Recognition of a bacterial ABM domain protein by an antibody Fv

The target is a bacterial protein containing an ABM domain.

Target sequence: MPEYFRFVRITFDPSKYDAMMAHADSQVERIKGVPGVRAVRTVRVAENQTITIGRYDSKEAWEASAEQIASIWSGFAEFMTEEAYTRDGDMVWSYDRE

The binder is an antibody Fv, numbered sequentially along each chain.

Starting design: VH: EVQLQQSGPELVKPGASVKVSCKASGYTFDESTIYWVKQNHGESLEWIAYIDLEKYMWFYNQKFQGKATVTLDKSSSTAFMHLNSLTSEDSAVYYCARFNGGFDFWGQGTLVTVSA VL: QAVVTQESALTTSPGETVTLTCRSSTGAVTEKDGANWVQEKPDHLFSGLIGVTNKRLPGVPARFSGSLTGDKAVLTITGAQTEDEAIYFCALRIGVSQVFGGGTKLTVL

In silico complex, binder last:
Amino acid sequence: MPEYFRFVRITFDPSKYDAMMAHADSQVERIKGVPGVRAVRTVRVAENQTITIGRYDSKEAWEASAEQIASIWSGFAEFMTEEAYTRDGDMVWSYDRE
Amino acid sequence: EVQLQQSGPELVKPGASVKVSCKASGYTFDESTIYWVKQNHGESLEWIAYIDLEKYMWFYNQKFQGKATVTLDKSSSTAFMHLNSLTSEDSAVYYCARFNGGFDFWGQGTLVTVSA
Amino acid sequence: QAVVTQESALTTSPGETVTLTCRSSTGAVTEKDGANWVQEKPDHLFSGLIGVTNKRLPGVPARFSGSLTGDKAVLTITGAQTEDEAIYFCALRIGVSQVFGGGTKLTVL
């Protein structure tokens, strides 16, 4: 079964960036408690935007985790200035350098 | 025929919990957003929480953090709102509403009365 | 915390044009706020009228229209009818929140 990726772009108040990242750090134990999550990475793609990339064992693992992950996202509401943008799908090609 | 059918009225004692249901029919459940809304004494409306079923994201109004928990059962096309540790301030009519470019369909409301 | 403000009450007559307004404490209402308009009739009968500032929802009479005017969202009822007597709520998306106004009671005499 292919691994499954979920992309969440949030738009946030740049003056709250440090507070938002501190909040993200406080959520690590909750993320560790999600079975089937293999990695979570956040990339700052603009002054007011991040993309968070979640890697899951499978689509089914994502679906089983979705409510838990949504609960974690709910804690970011105070930083956000508009609705999130999401995309997700199967990994269909990959390369990793040894 | 889009319909949102809510569970019936609840009369409960302080400190109890309630579970309000909202059964959707007549549309594709996982393509829209369900809001929960409180109306106090026929006054203003206050959003409690929402679940965006397309994005698999939901948010709570900070005022209701710890008070309300929203869950869903996709197999029955039903959203649930759990209210815990009830007090007289929680006595209200609670609505679910579908959001699809607007609040286009509303449940009939569920009266919750908290009485000693 | 954002506050959304509406007129508390307005009176009109059948056939008249009436304008209801919706203001935000956070600044001018823009298209990003996606103003929504909802009608409440007696016995808690709620119906959506407008979404995304100006999009009439299915089945809503053409006399209802939404717009932005100045710093406000506006609901216009062109040719008000007696059955339009109701309470009208606006809601603005501010961040990820949906903030409702206090509602405007419209009387049609």
């Amino acid at each position: 079964m292919p691994e499954y990726f979920r992309f969440v772009r949030i738009t946030f108040d740049p003056s709250k960036y440090d507070a938002m990242m501190a909040h993200a750090d406080s959520q690590v134990e909750r993320i560790k408690g999600v079975p089937g999550v293999r990695a979570v990475r956040t990339v700052r793609v603009a002054e007011n935007q991040t993309i968070t990339i979640g890697r899951y064992d499978s689509k089914e693992a994502w679906e089983a985790s979705a409510e838990q992950i949504a609960s974690i996202w709910s804690g970011f509401a105070e930083f956000m200035t508009e609705e999130a943008y999401t995309r997700d799908g199967d990994m269909v090609w990959s390369y990793d350098r040894e | 025929e889009v319909q949102l059918q809510q569970s019936g009225p609840e009369l409960v004692k302080p400190g109890a919990s309630v579970k309000v249901s909202c059964k959707a029919s007549g549309y594709t459940f996982d393509e829209s957003t369900i809001y929960w809304v409180k109306q106090n004494h026929g006054e203003s409306l206050e959003w409690i929480a929402y679940i965006d079923l397309e994005k698999y994201m939901w948010f709570y109004n900070q005022k209701f953090q710890g008070k309300a928990t929203v869950t869903l059962d996709k197999s029955s096309s039903t959203a649930f709102m759990h209210l815990n540790s009830l007090t007289s301030e929680d006595s209200a009519v609670y609505y679910c509403a579908r959001f699809n470019g607007g609040f286009d369909f509303w449940g009939q409301g569920t009266l919750v009365t908290v009485s000693a | 915390q954002a506050v959304v403000t509406q007129e508390s009450a307005l009176t009109t007559s059948p056939g008249e044009t009436v304008t209801l307004t919706c203001r935000s404490s956070t600044g001018a209402v823009t298209e990003k706020d996606g103003a929504n308009w909802v009608q409440e009739k007696p016995d808690h009968l709620f119906s959506g009228l407008i979404g995304v500032t100006n999009k009439r929802l299915p089945g809503v009479p053409a006399r209802f229209s939404g717009s932005l005017t100045g710093d406000k969202a506006v609901l216009t009822i062109t040719g008000a009818q007696t059955e339009d007597e109701a309470i009208y709520f606006c809601a603005l998306r501010i961040g990820v929140s949906q903030v409702f106004g206090g509602g405007t009671k419209l009387t049609v005499l």

The site spans a helical face of the target (W62 to A77), neighbouring strand residues (R6, V8, T86) and an acidic loop (M80 to A84). Heavy CDR-H2 meets the helical face and strands, while light CDR-L1 and CDR-L3 approach the loop. Each mutant is built on, and compared with, the best design so far, called the working design. All structures and binding effects are computed estimates that only experiment could confirm.

1. Heavy T33I + light G95K. Heavy T33 in CDR-H1 has no steady target contact, and light G95 in CDR-L3 only grazes target M80 to E83. The mutant's predicted hold on the target is neither firmer nor looser, and the working design stands. Heavy I33 also makes no steady contact. Light K95 packs against target T81 but lies near the like charge of target K16, and light K32 loses its salt bridge to target E82. Gains and losses may cancel.

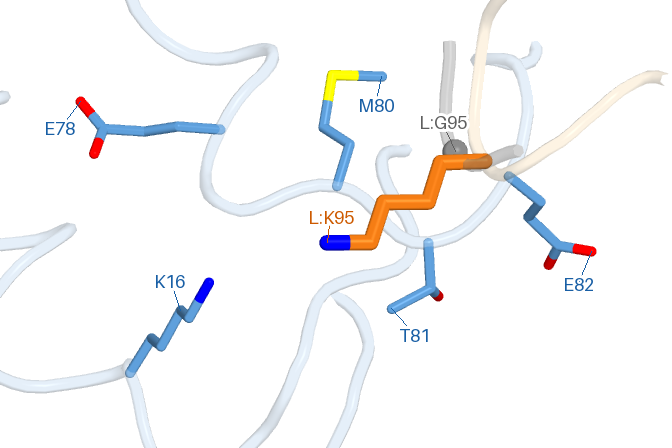
Light G95K beside target K16, T81 and E82, with the old side chain gray, the new one orange and target residues blue. Only one of the repeated predictions is pictured each time, with dashes for its possible hydrogen bonds; the text goes by what most predictions agree on, which may be fewer bonds.

2. Light R93V. This CDR-L3 arginine packs against target E83 and forms a salt bridge with it. The modelled interface is likely about as good as before, and the replacement is not kept. Valine has no steady target contact, and heavy D52 now sits near the like charge of target E83. The bridge seems dispensable, perhaps because heavy K55 also pairs with that glutamate.

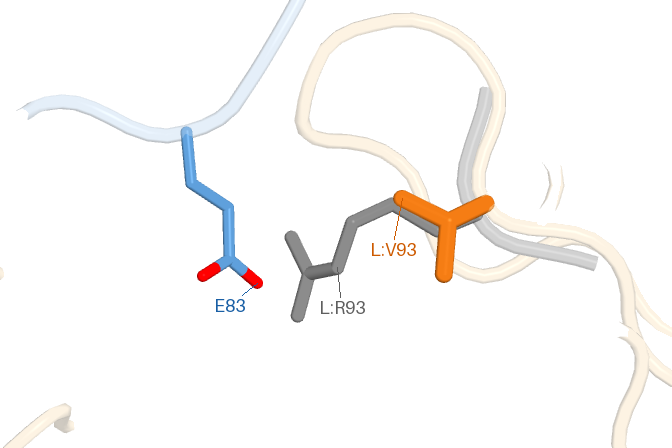
Light R93V beside target E83.

3. Heavy Y56F. This CDR-H2 tyrosine rests on target W62 and A66. Should the replacement be made, recognition is expected to continue essentially unaltered, so tyrosine stays. Phenylalanine touches the same residues, suggesting that the hydroxyl adds little on this nonpolar patch.

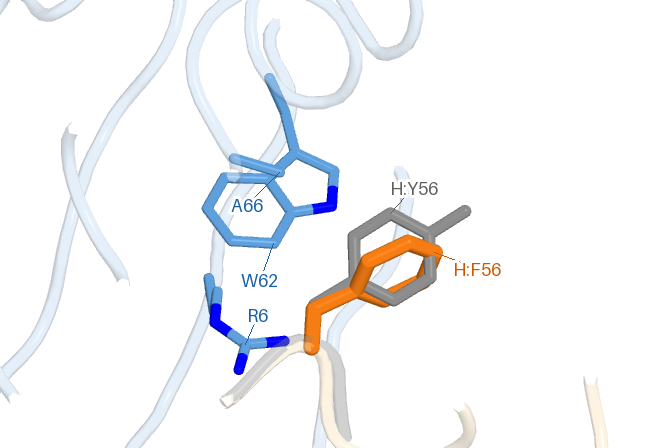
Heavy Y56F with target R6, W62 and A66.

4. Heavy Y56F + light R93Y. The original residues contact target W62 and A66, and target E83, respectively. Predicted binding is impaired, and the pair is set aside. Heavy F56 keeps its packing and adds a backbone hydrogen bond to target R6. Light Y93 hydrogen-bonds to target E83, while heavy D52 lies near that acid and the bridge from light K32 to target E82 disappears. Since Y56F alone is neutral, suspicion falls on R93Y or the combination: a bulky ring may disturb the loop contacts where a small valine does not.

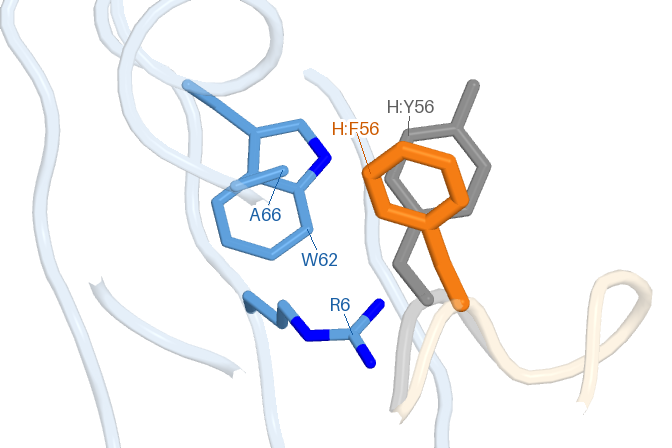
Heavy Y56F, modelled together with light R93Y, near target R6, W62 and A66.

5. Heavy K55L. This CDR-H2 lysine makes a backbone hydrogen bond to target R6, forms a salt bridge with E83 and packs against A84 and T86. Relative to the working design, the replacement greatly weakens the predicted association and is discarded. The model finds no reliable placement for the complex, so new contacts cannot be described. Loss of the positive charge facing target E83 is a plausible cause.

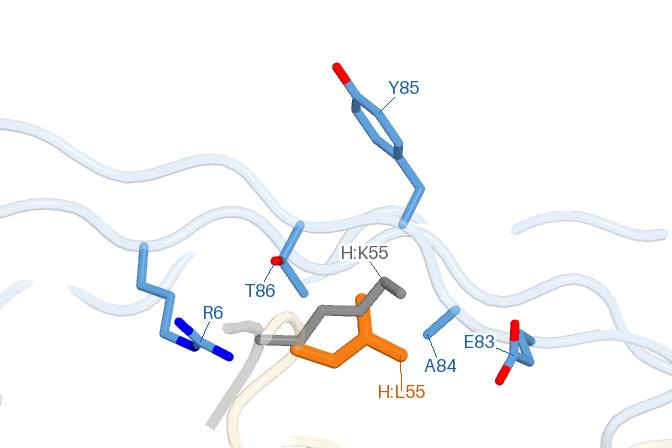
Heavy K55L with target R6, E83, A84 and T86.

6. Light V96W. This CDR-L3 valine lies against target A77 and M80, where helix gives way to loop. The mutant is predicted to be a far weaker binder and is dropped. Its binding arrangement cannot be modelled with confidence. The large indole probably does not fit the space that valine occupies.

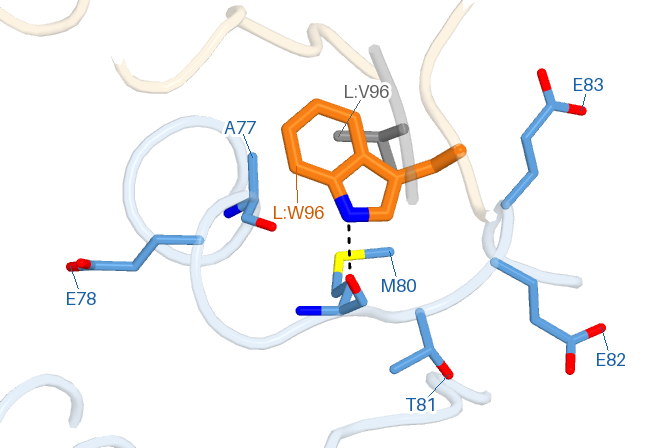
Light V96W with target A77, M80, E82 and E83.

7. Heavy Y56M. The tyrosine covers target W62 and A66. Judged against the working design, the mutant's computed hold is firmer, and it becomes the new working design. Methionine packs against target A66, and heavy Y60 gains packing on target S74. A flexible nonpolar chain may settle against the helix more easily than either aromatic ring.

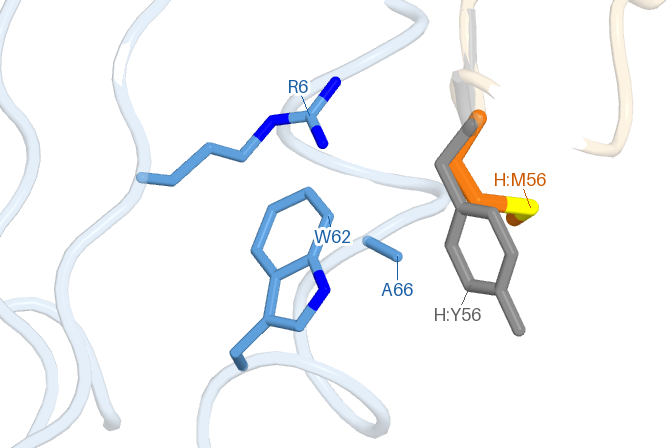
Heavy Y56M with target R6, W62 and A66.

8. Light G95A. The glycine makes only glancing contact with target M80 to E83. The predicted interface is likely better than that of the working design, and alanine is carried forward. Its methyl group packs against target T81. It probably supplies this contact without lysine's charge or bulk, and it may also steady CDR-L3.

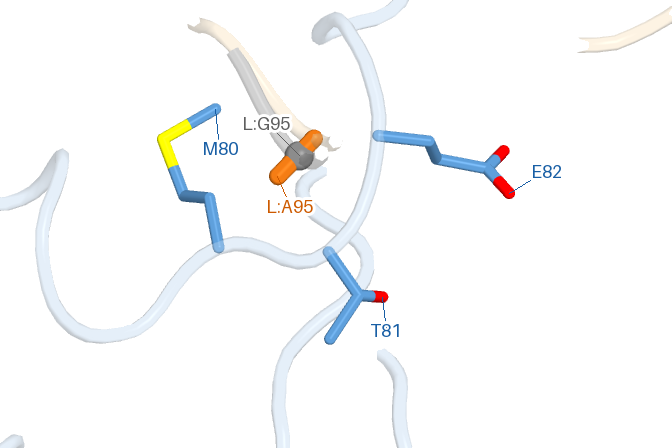
Light G95A beside target M80, T81 and E82.

9. Light V96F. The valine contacts target A77 and M80. With this replacement, recognition is expected to deteriorate, so valine remains. Phenylalanine keeps those contacts and reaches target E82 and E83 as well. The wider contact brings no benefit, possibly because the ring crowds the loop and shields acidic groups from water.

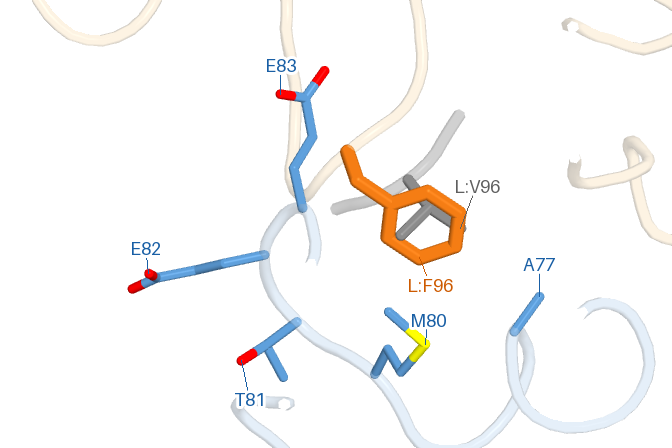
Light V96F with target A77, M80, E82 and E83.

10. Heavy K55V. In the working design, the lysine hydrogen-bonds through its backbone to target R6, pairs with E83, hydrogen-bonds to the backbone of A84 and packs against T86. Computed binding is severely impaired, and the mutant is rejected. Valine retains the R6 and T86 contacts but loses those to E83 and A84. Together with the leucine result, this suggests that the long reach and charged amino group of lysine are what matter.

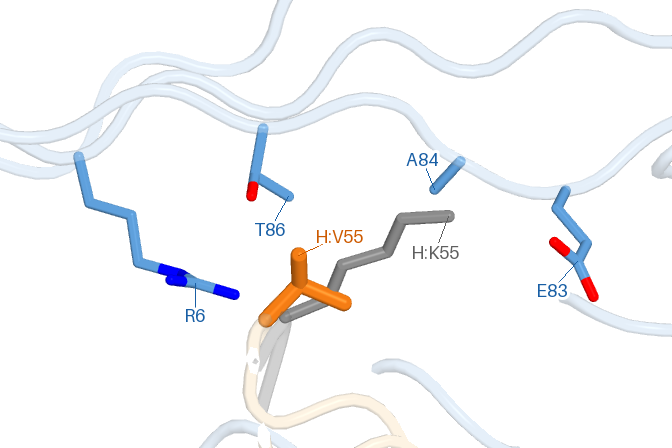
Heavy K55V with target R6, E83, A84 and T86.

11. Heavy M56Y. The methionine, which now touches both target W62 and A66, is returned to the starting residue. The replacement weakens the modelled association, and methionine is retained. Tyrosine touches the same residues, so the contacts do not explain the difference, but the result agrees with mutant 7.

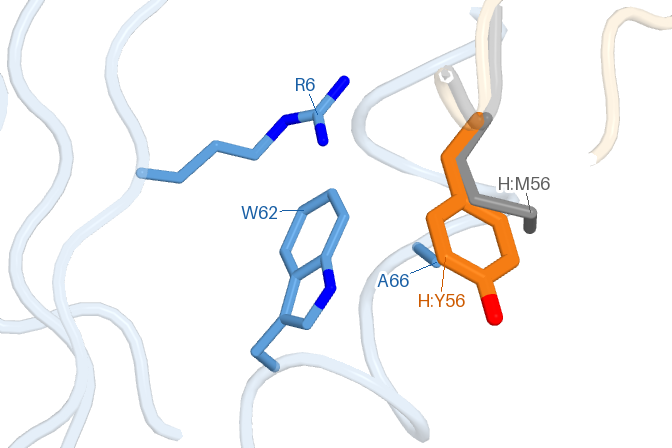
Heavy M56Y with target R6, W62 and A66.

12. Light V96T. The valine sits on target A77 and M80. As a variant of the working design, this mutant is a weaker predicted binder and is not adopted. Threonine keeps M80 but loses A77. It resembles valine in shape, with a hydroxyl in place of one methyl, so the position appears to need nonpolar character as well as modest size.

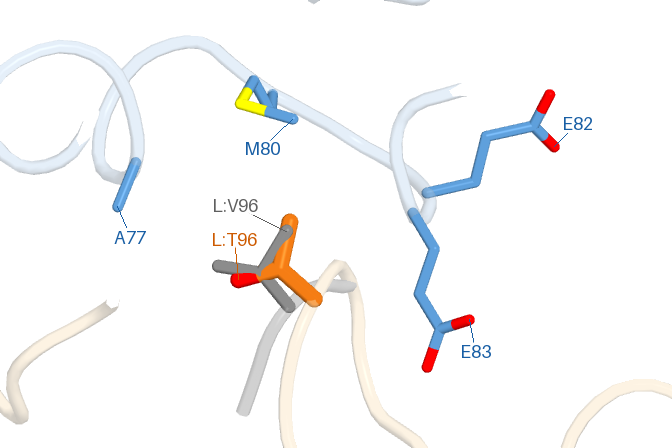
Light V96T with target A77, M80, E82 and E83.

13. Heavy W58F. This CDR-H2 tryptophan packs against target E67 and A70. The mutant's predicted hold is firmer, and phenylalanine enters the working design. It keeps both contacts and adds target S71, while heavy framework L72 gains a backbone hydrogen bond to target E67. Heavy K55 trades its hydrogen bond to target A84 for packing. The smaller ring may let the heavy chain sit closer to the helix.

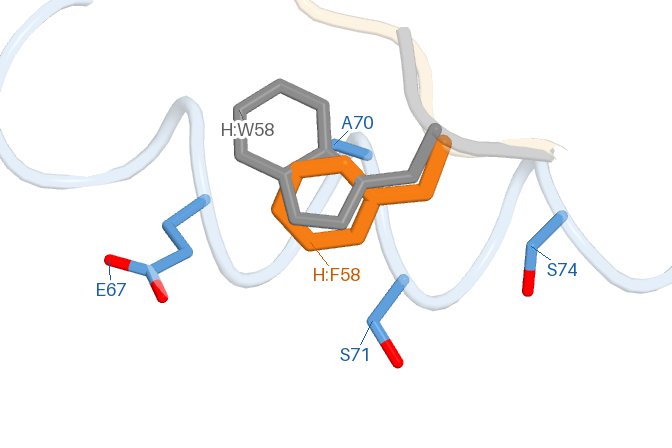
Heavy W58F with target E67, A70, S71 and S74.

14. Heavy F58L + light R93K. The phenylalanine touches target E67, A70 and S71, and the arginine pairs with target E83. The computed interface is likely better than that of the working design, and both replacements are kept. Heavy L58 packs against target A70 and S74, and light K93 preserves the salt bridge. Heavy Y50 now packs against and hydrogen-bonds to target E83, and heavy K55 regains its bond to the backbone of target A84. A closer helix fit or a richer polar network could be responsible, but neither replacement is tested alone.

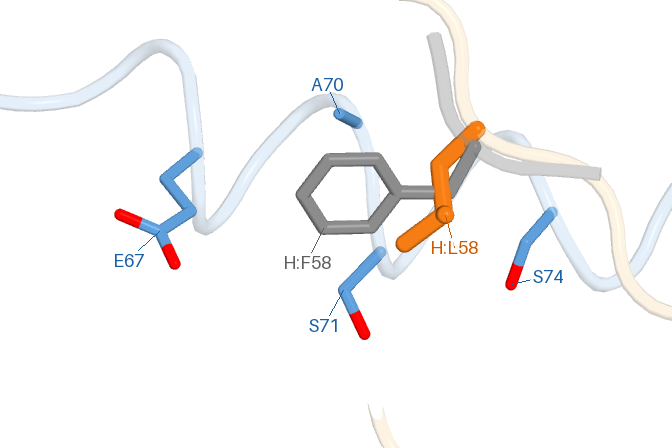
Heavy F58L, modelled together with light R93K, near target E67, A70, S71 and S74.

15. Heavy L58Y + light A95Y. The leucine rests on target A70 and S74, and the alanine on target T81. Should both replacements be made, recognition is predicted to deteriorate sharply, so neither is kept. Heavy Y58 hydrogen-bonds to target E67 and packs against A70, and light Y95 still touches target T81. However, heavy M57 loses target T86, heavy F59 loses target A77, and light K32 loses its bridge to target E82. Added bulk may push the partners out of register, though the blame cannot be assigned to either tyrosine.

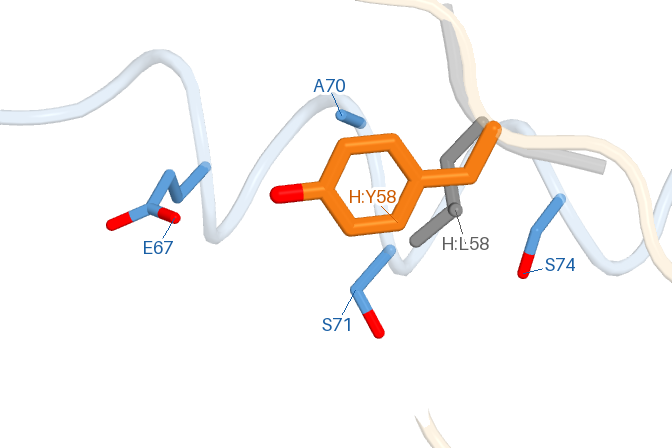
Heavy L58Y, modelled together with light A95Y, near target E67, A70, S71 and S74.

The best design overall is mutant 14, which differs from the start by heavy Y56M + W58L and light R93K + G95A. It is predicted to bind far better than the starting design, and its interface is modelled with confidence.

Final design: VH: EVQLQQSGPELVKPGASVKVSCKASGYTFDESTIYWVKQNHGESLEWIAYIDLEKMMLFYNQKFQGKATVTLDKSSSTAFMHLNSLTSEDSAVYYCARFNGGFDFWGQGTLVTVSA VL: QAVVTQESALTTSPGETVTLTCRSSTGAVTEKDGANWVQEKPDHLFSGLIGVTNKRLPGVPARFSGSLTGDKAVLTITGAQTEDEAIYFCALKIAVSQVFGGGTKLTVL

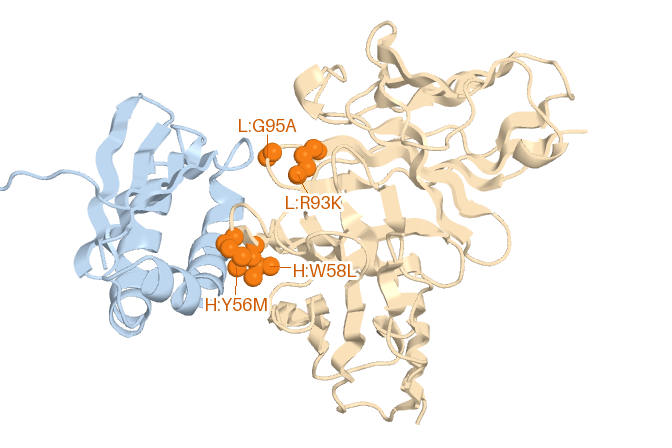
The whole final complex, with the target pale blue, the binder pale orange and side chains that differ from the start as orange spheres.

The predictions favor a binder that meets the acidic loop with well-placed positive charge and the helical face with moderately sized nonpolar side chains. Lysine at heavy 55, reaching target E83 and the A84 backbone, appears central. Light K32 pairs with target E82, and light K93 and heavy Y50 also engage target E83, although a charge at light 93 seems optional. On the helix, the models prefer methionine at heavy 56 and something smaller than tryptophan at heavy 58, either phenylalanine or, alongside light K93, leucine. Heavy M57 and F59, never varied, supply further nonpolar packing. Near target A77, M80 and T81, the favored residues are small and nonpolar: alanine at light 95 and valine at light 96. The predictions argue against aliphatic replacements for heavy K55, aromatic or polar residues at light 96, and the tyrosine-bearing combinations tried at light 93 and at heavy 58 with light 95.